The target is a PepSY domain-containing protein from a Chloroflexota bacterium.

Target sequence: MLTVDEARNVAEVFLQDKYYNSKIHFLNNRLITRNNAQIYELHGAMNMRSHGVFDRFIIDKAANKYLFRIEIDAKEGYVVNYELT

Starting antibody Fv, with heavy (HC) and light (LC) chains each numbered sequentially: VH: EVQLVESGAEVKKPGSSVKVSCKASGGLSKSYIITWVRQAPGQGLEWVGGFILLFGRPNYAQKFQGRVTITADESTSTAYMELTSLTSEDTAVYYCARVKVYNIRALDPWGQGTLVTVSS VL: DIQLTQSPSSLSASVGDRVTITCQASQDISSYLNWYQQKPGKAPNLLIYDASSLHTGVPSRFRGSGSGTDFTFTISSLQPEDIATYYCQQGSNYRFTFGQGTRLEIK

Predicted starting complex, target first:
């Protein structure tokens, strides 16, 4: 079974693979049971920076912030589901 | 597109060691597992072990525990499998393959295979 | 470790036949089973992942089904290019195992 730190590491690389140059910050977690499986439910914030053509105005500095919820199978380390808001 | 390119064929004597390399042309990141599968002539596929880059640790099949060392170097995008105390039963093609750590563990892509021949 | 047992070990069939191969896991692996095709002298190729999902570029005549311990791989209408050995595989707990393989020949 994964530790919560290992589950956070899996979630981080998954989000970084999907959202290039993202910065991931974890806020809280819990271990839940669903369909006889243990799942880490992880919550956090994700920042995406854009390298736009208007660098001198620092367009999109921290402008693309998202809250995430991601579910990691605690035994296998698979991403089961995720949401951004 | 990622390709896995393995080192060339090897001819070894019993009792010696072999080290096979596997280079990922599109890069190798912590999101990957590099795993090793061998196939003796006319036989099926046999898992040897793998390296979980995210956790920085190997995982070995019980049969090879104590004889195999698997490492990966993210900076050179290369994984290595070293097998010691070789016998003729270790004659096989050794494949590396890639797996995403957060996906169902399907092996894709595979390297081209490295023939290791152990004979006296 | 989880053992995978394929049936049959070999079979012969005619072009156009429906071919069925089974894989049984020694314990429940949910849907986490994959299928590969291997032609002589070549590395295996992924056909089906997660029991039933077709890998990109794989013809629709290939199909997988099952969950738990019992899995089935089917070729709906055998083609000459389907001559190969087929393997099931699982990766629970980062430990990989393969079925012993099924050699498919054209009769």
């Amino acid at each position: 079974m994964l530790t919560v730190d290992e589950a956070r590491n899996v979630a981080e690389v998954f989000l970084q693979d999907k959202y290039y140059n993202s910065k991931i910050h974890f806020l809280n977690n819990r271990l839940i049971t669903r369909n006889n499986a243990q799942i880490y439910e992880l919550h956090g914030a994700m920042n995406m920076r854009s390298h736009g053509v208007f660098d001198r105005f620092i367009i999109d500095k921290a402008a693309n912030k998202y809250l995430f919820r991601i579910e990691i199978d605690a035994k296998e380390g698979y991403v089961v589901n995720y949401e951004l808001t | 597109e990622v390709q896995l390119v393995e080192s060339g064929a090897e001819v070894k004597k019993p009792g010696s060691s072999v080290k096979v390399s596997c280079k990922a042309s599109g890069g190798l990141s912590k999101s990957y597992i590099i795993t090793w599968v061998r196939q003796a002539p006319g036989q099926g596929l046999e898992w040897v072990g793998g390296f979980i880059l995210l956790f920085g640790r190997p995982n070995y099949a019980q049969k090879f525990q104590g004889r195999v060392t698997i490492t990966a170097d993210e900076s050179t995008s290369t994984a290595y499998m070293e097998l010691t105390s070789l016998t003729s039963e270790d004659t096989a093609v050794y494949y590396c393959a890639r797996v995403k750590v957060y996906n169902i563990r399907a092996l894709d892509p595979w390297g081209q295979g490295t023939l290791v021949t152990v004979s006296s | 470790d989880i053992q995978l047992t394929q049936s049959p070990s070999s079979l012969s069939a005619s072009v156009g036949d429906r071919v069925t191969i089974t894989c049984q896991a020694s314990q429940d692996i949910s849907s986490y089973l994959n299928w590969y095709q291997q032609k002589p002298g070549k590395a295996p190729n992924l056909l089906i992942y997660d029991a039933s999902s077709l890998h990109t570029g794989v013809p629709s005549r290939f199909r997988g089904s099952g969950s738990g311990t019992d899995f089935t791989f089917t070729i709906s209408s055998l083609q000459p290019e389907d001559i190969a050995t087929y393997y099931c595989q699982q990766g629970s707990n980062y430990r990989f195992t393969f079925g012993q393989g099924t050699r498919l020949e054209i009769k």

All the effects described here come from assessing the binding interface in computed structures, and neither structures nor outcomes are measured.

The first design makes the change HC K100S, and predicted affinity falls sharply. HC Lys100, in CDR-H3, forms a salt bridge with Asp17 on the target's helix. With serine, the antibody cannot be placed reliably on the target. A long, positive side chain may suit this acidic spot or help shape the loop, so the starting sequence remains the template.

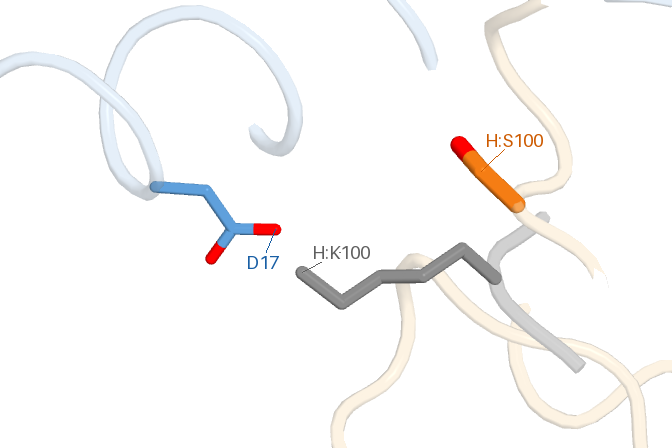
HC K100S is shown near target Asp17, with the old side chain gray, the new one orange and target residues blue. Here and below, any dashes link polar atoms that lie close in one sampled model; only those that persist from model to model count as bonds in the text.

HC N103S + LC Y32F + LC S92E leaves predicted binding about level, and the template stays. HC position 103 only grazes target Tyr78 with either residue, and LC Phe32 rests against Tyr78 as the tyrosine did. LC Glu92 trades serine's hydrogen bond to target Glu76 for a salt bridge with neighboring Lys75, but brings its negative charge close to Glu76. Elsewhere, HC Arg105 moves from Tyr78 to pair with Glu76, and HC Lys100 loses its salt bridge. Gains and losses plausibly cancel.

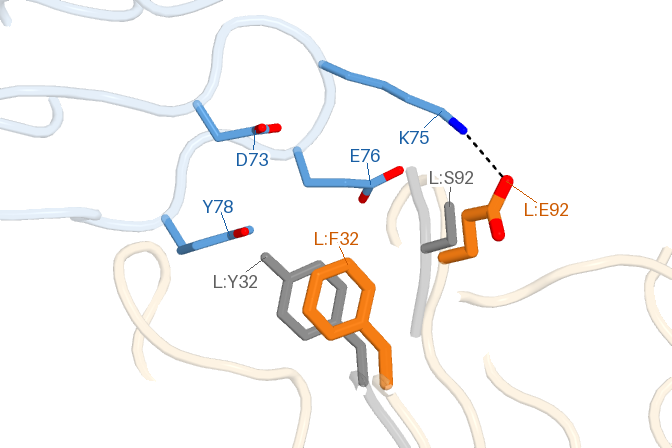
LC S92E + LC Y32F is shown with target Asp73, Lys75, Glu76 and Tyr78.

HC L54G + LC Y32M is predicted to impair binding severely. In the template, HC Leu54 of CDR-H2 lies against the target's Asn9, Val10 and Val13, while LC Tyr32 meets Tyr78. The variant has no dependable binding mode. Glycine strips away a hydrophobic side chain and methionine replaces a flat ring with a flexible chain, so either could be responsible.

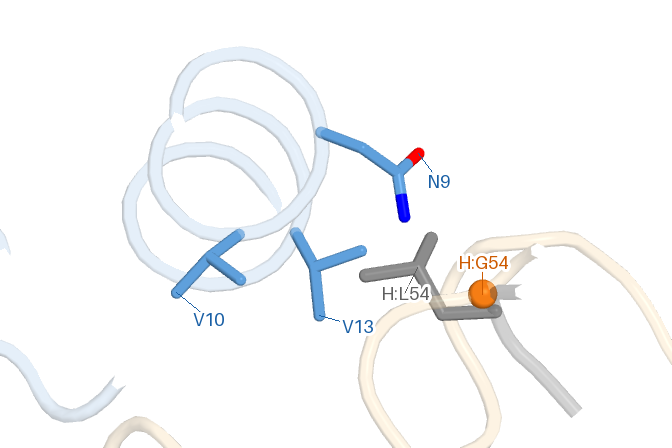
HC L54G is shown beside target Asn9, Val10 and Val13.

With LC Y94R, predicted affinity rises. Tyrosine and arginine at this CDR-L3 position both hydrogen-bond to the backbone of target Glu76, so the contacts do not explain the gain. A positive charge may simply suit an acidic surface. LC Arg94 joins the template.

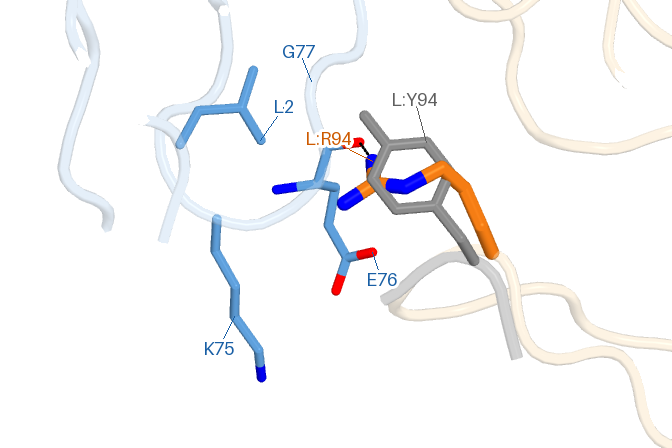
LC Y94R is shown with target Leu2, Lys75, Glu76 and Gly77.

HC Y102F + HC I104L + HC R105K underperforms by a wide margin in silico. HC Tyr102 normally touches the target's Val13, Phe14 and Asp17, hydrogen-bonds to Asp17, and pairs backbone to backbone with Val79 on a strand. HC Ile104 leans on target Tyr78, and HC Arg105 bonds to the Glu76 backbone. Each change looks conservative, yet together they leave the complex uncertain. Losing the tyrosine hydroxyl is one possible cause, but it is not tested alone.

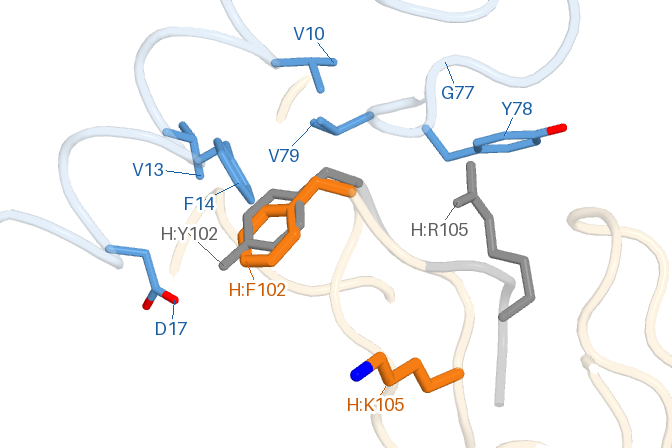
HC Y102F + HC R105K is shown among target Val10, Val13, Phe14, Asp17, Gly77, Tyr78 and Val79.

For HC R57A + HC Y102Q + HC I104S, the predicted effect is strongly negative. Alanine cannot reproduce the salt bridge from HC Arg57 to target Glu6, glutamine lacks the ring that HC Tyr102 lays on the helix, and serine offers Tyr78 little nonpolar surface. No convincing complex emerges, and the blame cannot be divided.

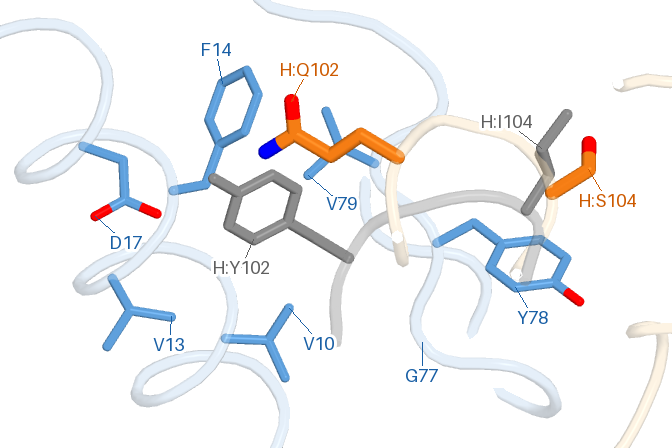
HC Y102Q + HC I104S is overlaid on the template's pose, near target Val13, Phe14, Asp17, Tyr78 and Val79.

HC F55L makes predicted affinity drop steeply. HC Phe55 sits against Glu6 on the target's helix, and with leucine the antibody finds no reliable position. Since leucine is also hydrophobic, the site probably needs the size or flat face of the ring.

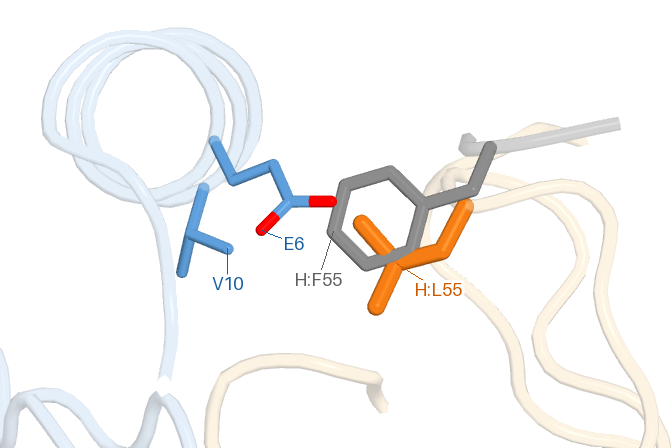
HC F55L is shown beside target Glu6 and Val10.

LC Y32R + LC N93F is predicted to improve binding. LC Arg32, in CDR-L1, keeps the contact with target Tyr78 and adds packing and a salt bridge with Glu76, despite the like charge of nearby Lys75. LC Phe93 preserves asparagine's backbone hydrogen bond to Glu76, while its ring covers target Leu2, Glu76 and Gly77. LC Ser92 and LC Arg94 give up their hydrogen bonds to Glu76, and Arg94 now pairs with target Glu6. The added packing and charge pairing likely outweigh these losses, and both changes enter the template.

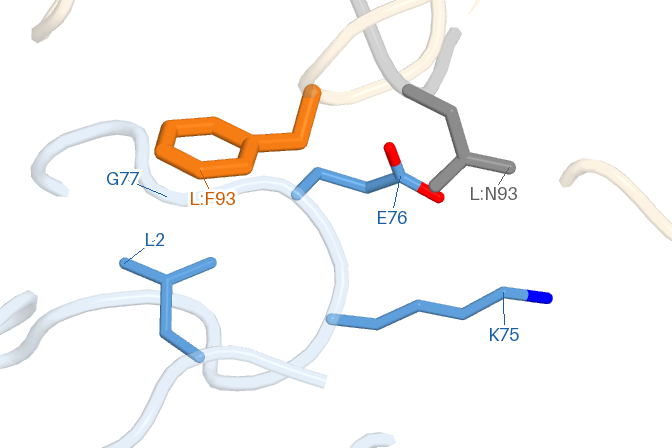
LC N93F is shown with target Leu2, Lys75, Glu76 and Gly77.

The design HC F55L + HC N103L + LC F93M has a large negative predicted effect. It removes the HC ring lying on target Glu6 and Asn9 and the LC ring covering Leu2, Glu76 and Gly77, and puts leucine at the fringe of Tyr78. The binding mode becomes unclear. HC F55L was already damaging alone, so this says little about the other changes.

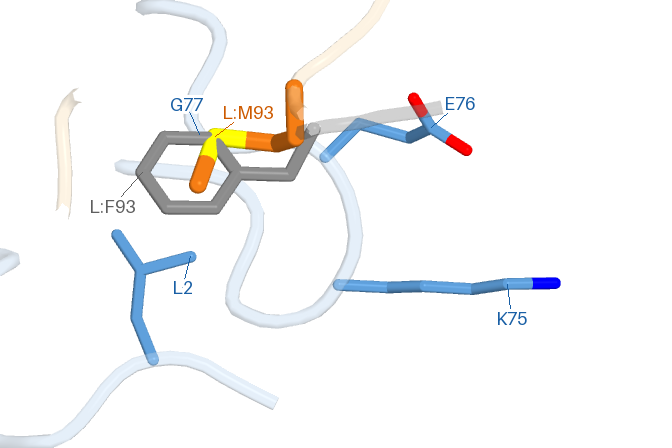
LC F93M is shown with target Leu2, Lys75, Glu76 and Gly77.

Predicted affinity falls a long way with HC F55Q + HC K100H + HC Y102F, and no trustworthy complex is found. Glutamine replaces the ring beside target Glu6 and Asn9. Histidine is shorter than lysine and mostly uncharged, and phenylalanine has no hydroxyl, so both probably make poorer partners for target Asp17. Any of these could contribute.

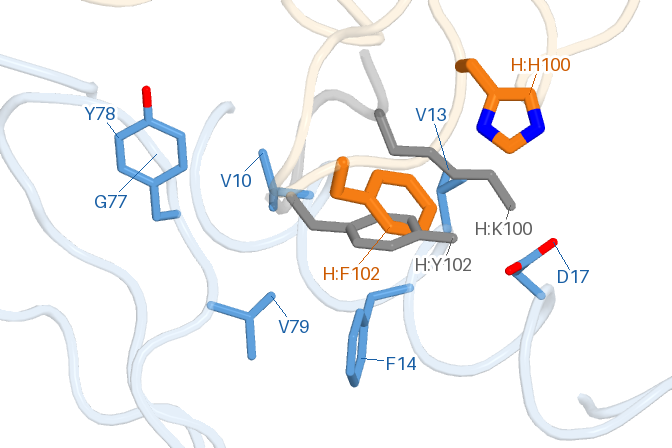
HC Y102F + HC K100H is shown near target Val13, Phe14, Asp17 and Val79.

HC I104W + HC R105H + LC R32S greatly underperforms the template in silico. HC Trp104 still meets target Tyr78, and HC His105 keeps the bond to the Glu76 backbone while also resting against that residue. LC Ser32, however, loses Glu76 and hardly reaches Tyr78. The salt bridges from HC Lys100 to target Asp17 and LC Arg94 to target Glu6 also disappear. Removing arginines from an acidic surface is a plausible cause, though the bulky tryptophan may share responsibility.

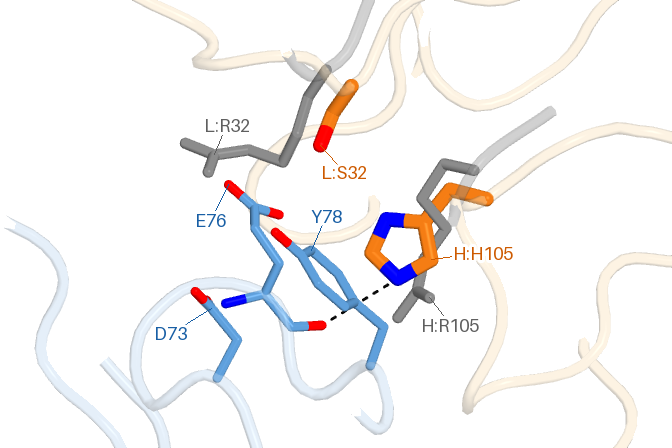
LC R32S + HC R105H is shown with target Asp73, Glu76 and Tyr78.

LC F93N is predicted to impair binding. Restoring asparagine keeps the backbone hydrogen bond to target Glu76 but gives up the packing on Leu2, Glu76 and Gly77. LC Arg94 returns from target Glu6 to the Glu76 backbone, while HC Val101 and HC Ile104 lose touch with target Val10 and Tyr78, respectively. This lone change shows that phenylalanine contributes in the model, perhaps by seating the whole antibody as well as covering its own patch.

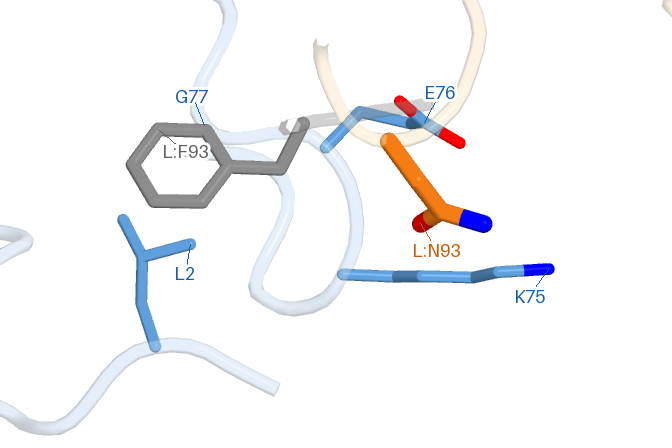
LC F93N is shown with target Leu2, Lys75, Glu76 and Gly77.

The predicted effect of HC P58A + HC N103S is roughly neutral, so neither change is adopted. Position 58 has no lasting contact with the target, and position 103 just brushes target Tyr78 before and after. HC Val101 slips away from target Val10 at no evident cost.

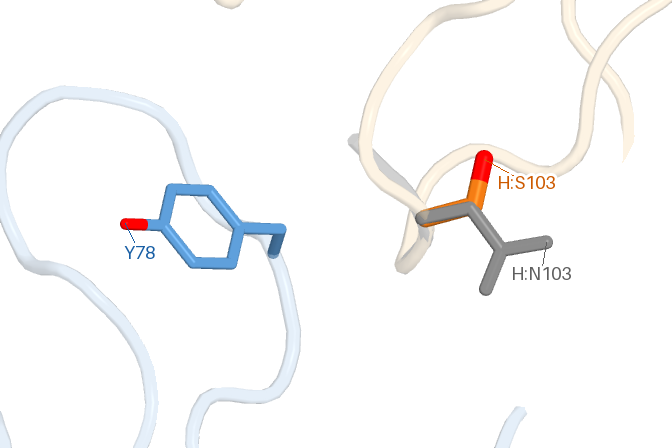
HC N103S is shown beside target Tyr78.

With LC Q27D + LC R32Y + LC S92Y, predicted binding suffers badly. LC Gln27 lies outside the contact area, LC Arg32 engages target Glu76 and Tyr78, and LC Ser92 only skims Glu76. The variant cannot be positioned with confidence. Tyrosine at 32 was tolerated in earlier designs, so crowding from LC Tyr92 or the shift toward negative charge may also be involved.

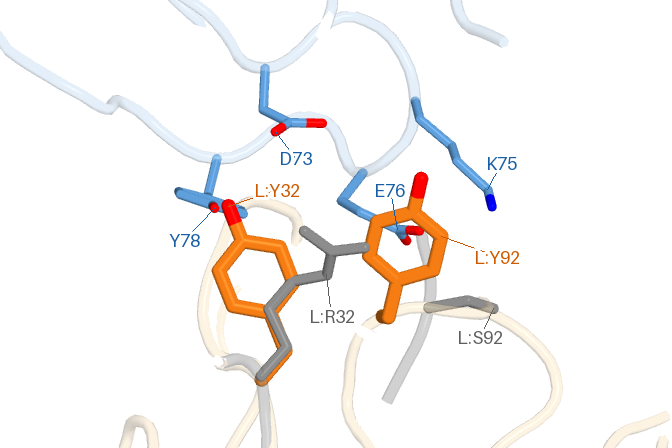
LC R32Y + LC S92Y is overlaid on the template's pose, with target Asp73, Lys75, Glu76 and Tyr78.

HC L54F + HC V101A + LC F93W is predicted to impair binding heavily, and the docking becomes unreliable. Larger side chains replace HC Leu54, on target Asn9, Val10 and Val13, and LC Phe93, on target Leu2, Glu76 and Gly77. Alanine also shortens the HC side chain touching Val10. The bigger rings may overfill their sites, but no change is isolated.

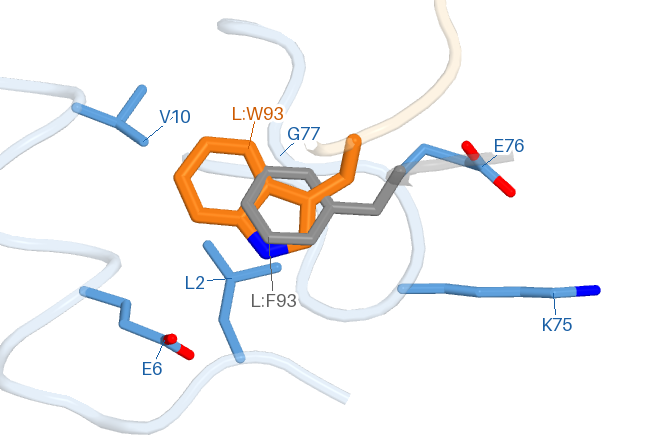
LC F93W is shown with target Leu2, Glu6, Val10, Lys75, Glu76 and Gly77.

HC V99A performs about as well as the template in silico and is not kept. Neither residue makes steady contact with the target. Further along CDR-H3, Lys100, Val101 and Ile104 lose their contacts with target Asp17, Val10 and Tyr78, respectively, which suggests that these particular contacts can loosen at little cost.

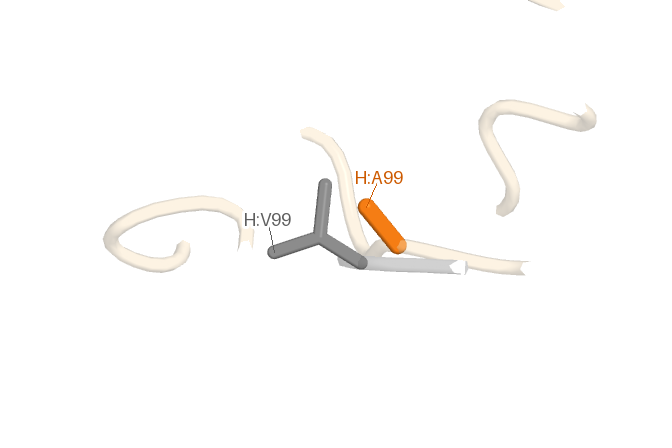
HC V99A is shown, with no target residue close enough to draw.

HC P58A + HC V99A + HC N103S outperforms the template in silico and replaces it. Positions 58 and 99 stay clear of the target, and Ser103 remains at the edge of target Tyr78. HC Phe55 gains contact with target Val10 as HC Val101 loses it, and the salt bridges of HC Lys100 and LC Arg94 lapse. These contacts do not readily explain the gain. The changes were neutral when split between designs, so together they may subtly adjust how the loops sit.

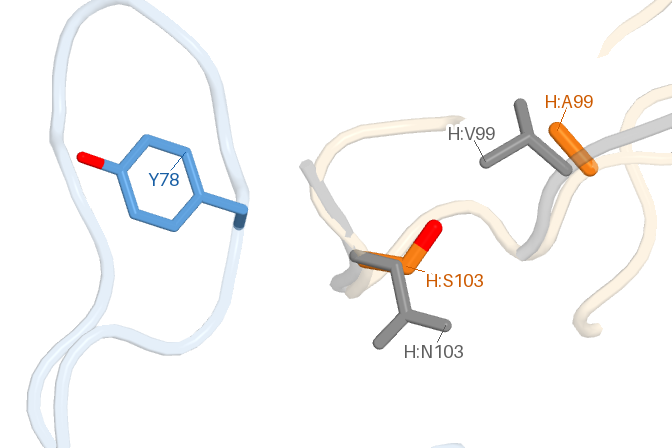
HC N103S + HC V99A is shown with target Tyr78.

This design is the best overall, with a confidently modelled interface and predicted binding far better than the start's. It carries HC P58A + HC V99A + HC N103S + LC Y32R + LC N93F + LC Y94R.

Final sequence: VH: EVQLVESGAEVKKPGSSVKVSCKASGGLSKSYIITWVRQAPGQGLEWVGGFILLFGRANYAQKFQGRVTITADESTSTAYMELTSLTSEDTAVYYCARAKVYSIRALDPWGQGTLVTVSS VL: DIQLTQSPSSLSASVGDRVTITCQASQDISSRLNWYQQKPGKAPNLLIYDASSLHTGVPSRFRGSGSGTDFTFTISSLQPEDIATYYCQQGSFRRFTFGQGTRLEIK

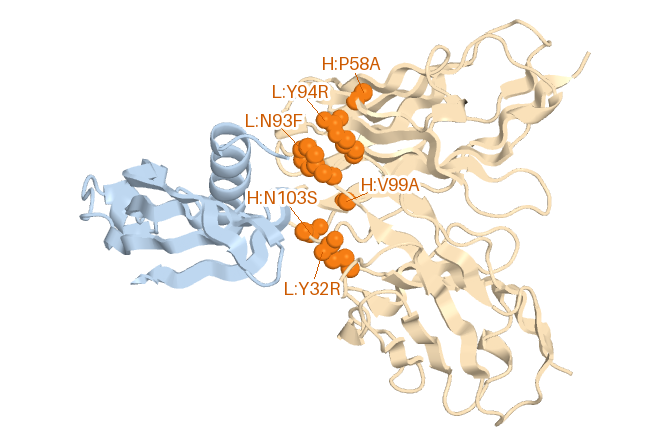
The final complex is shown with the target pale blue, the binder pale orange and side chains that differ from the start as orange spheres.

On the target's helix, the predictions favor hydrophobic cover bordered by polar partners. HC Leu54 covers Asn9, Val10 and Val13, and HC position 55 prefers an aromatic ring against Glu6 and Val10. HC Arg57 pairs with Glu6, while HC Ser31 and HC Tyr102 hydrogen-bond to Asp17. Tyr102 also links the helix to the strand at Val79, although it was never changed alone. Lysine is favored at HC position 100, even though its salt bridge comes and goes.

Around the target's Glu76 and Tyr78, the predictions favor nonpolar contact and positive hydrogen-bond donors. LC Phe93 covers Leu2 and Glu76, HC Ile104 and LC Arg32 rest on Tyr78, and HC Arg105 bonds to the Glu76 backbone. In the final model, LC Arg32 hydrogen-bonds to Tyr78 instead of pairing with Glu76. Arginine is also preferred at LC position 94, without a consistent partner, and small residues at HC positions 58, 99 and 103 help in combination.

The predictions argue most directly against serine at HC 100, leucine at HC 55 and asparagine at LC 93. Designs that shrink or enlarge HC Leu54, or rewrite the HC 102, 104 and 105 contacts, also fare poorly, though only alongside other changes.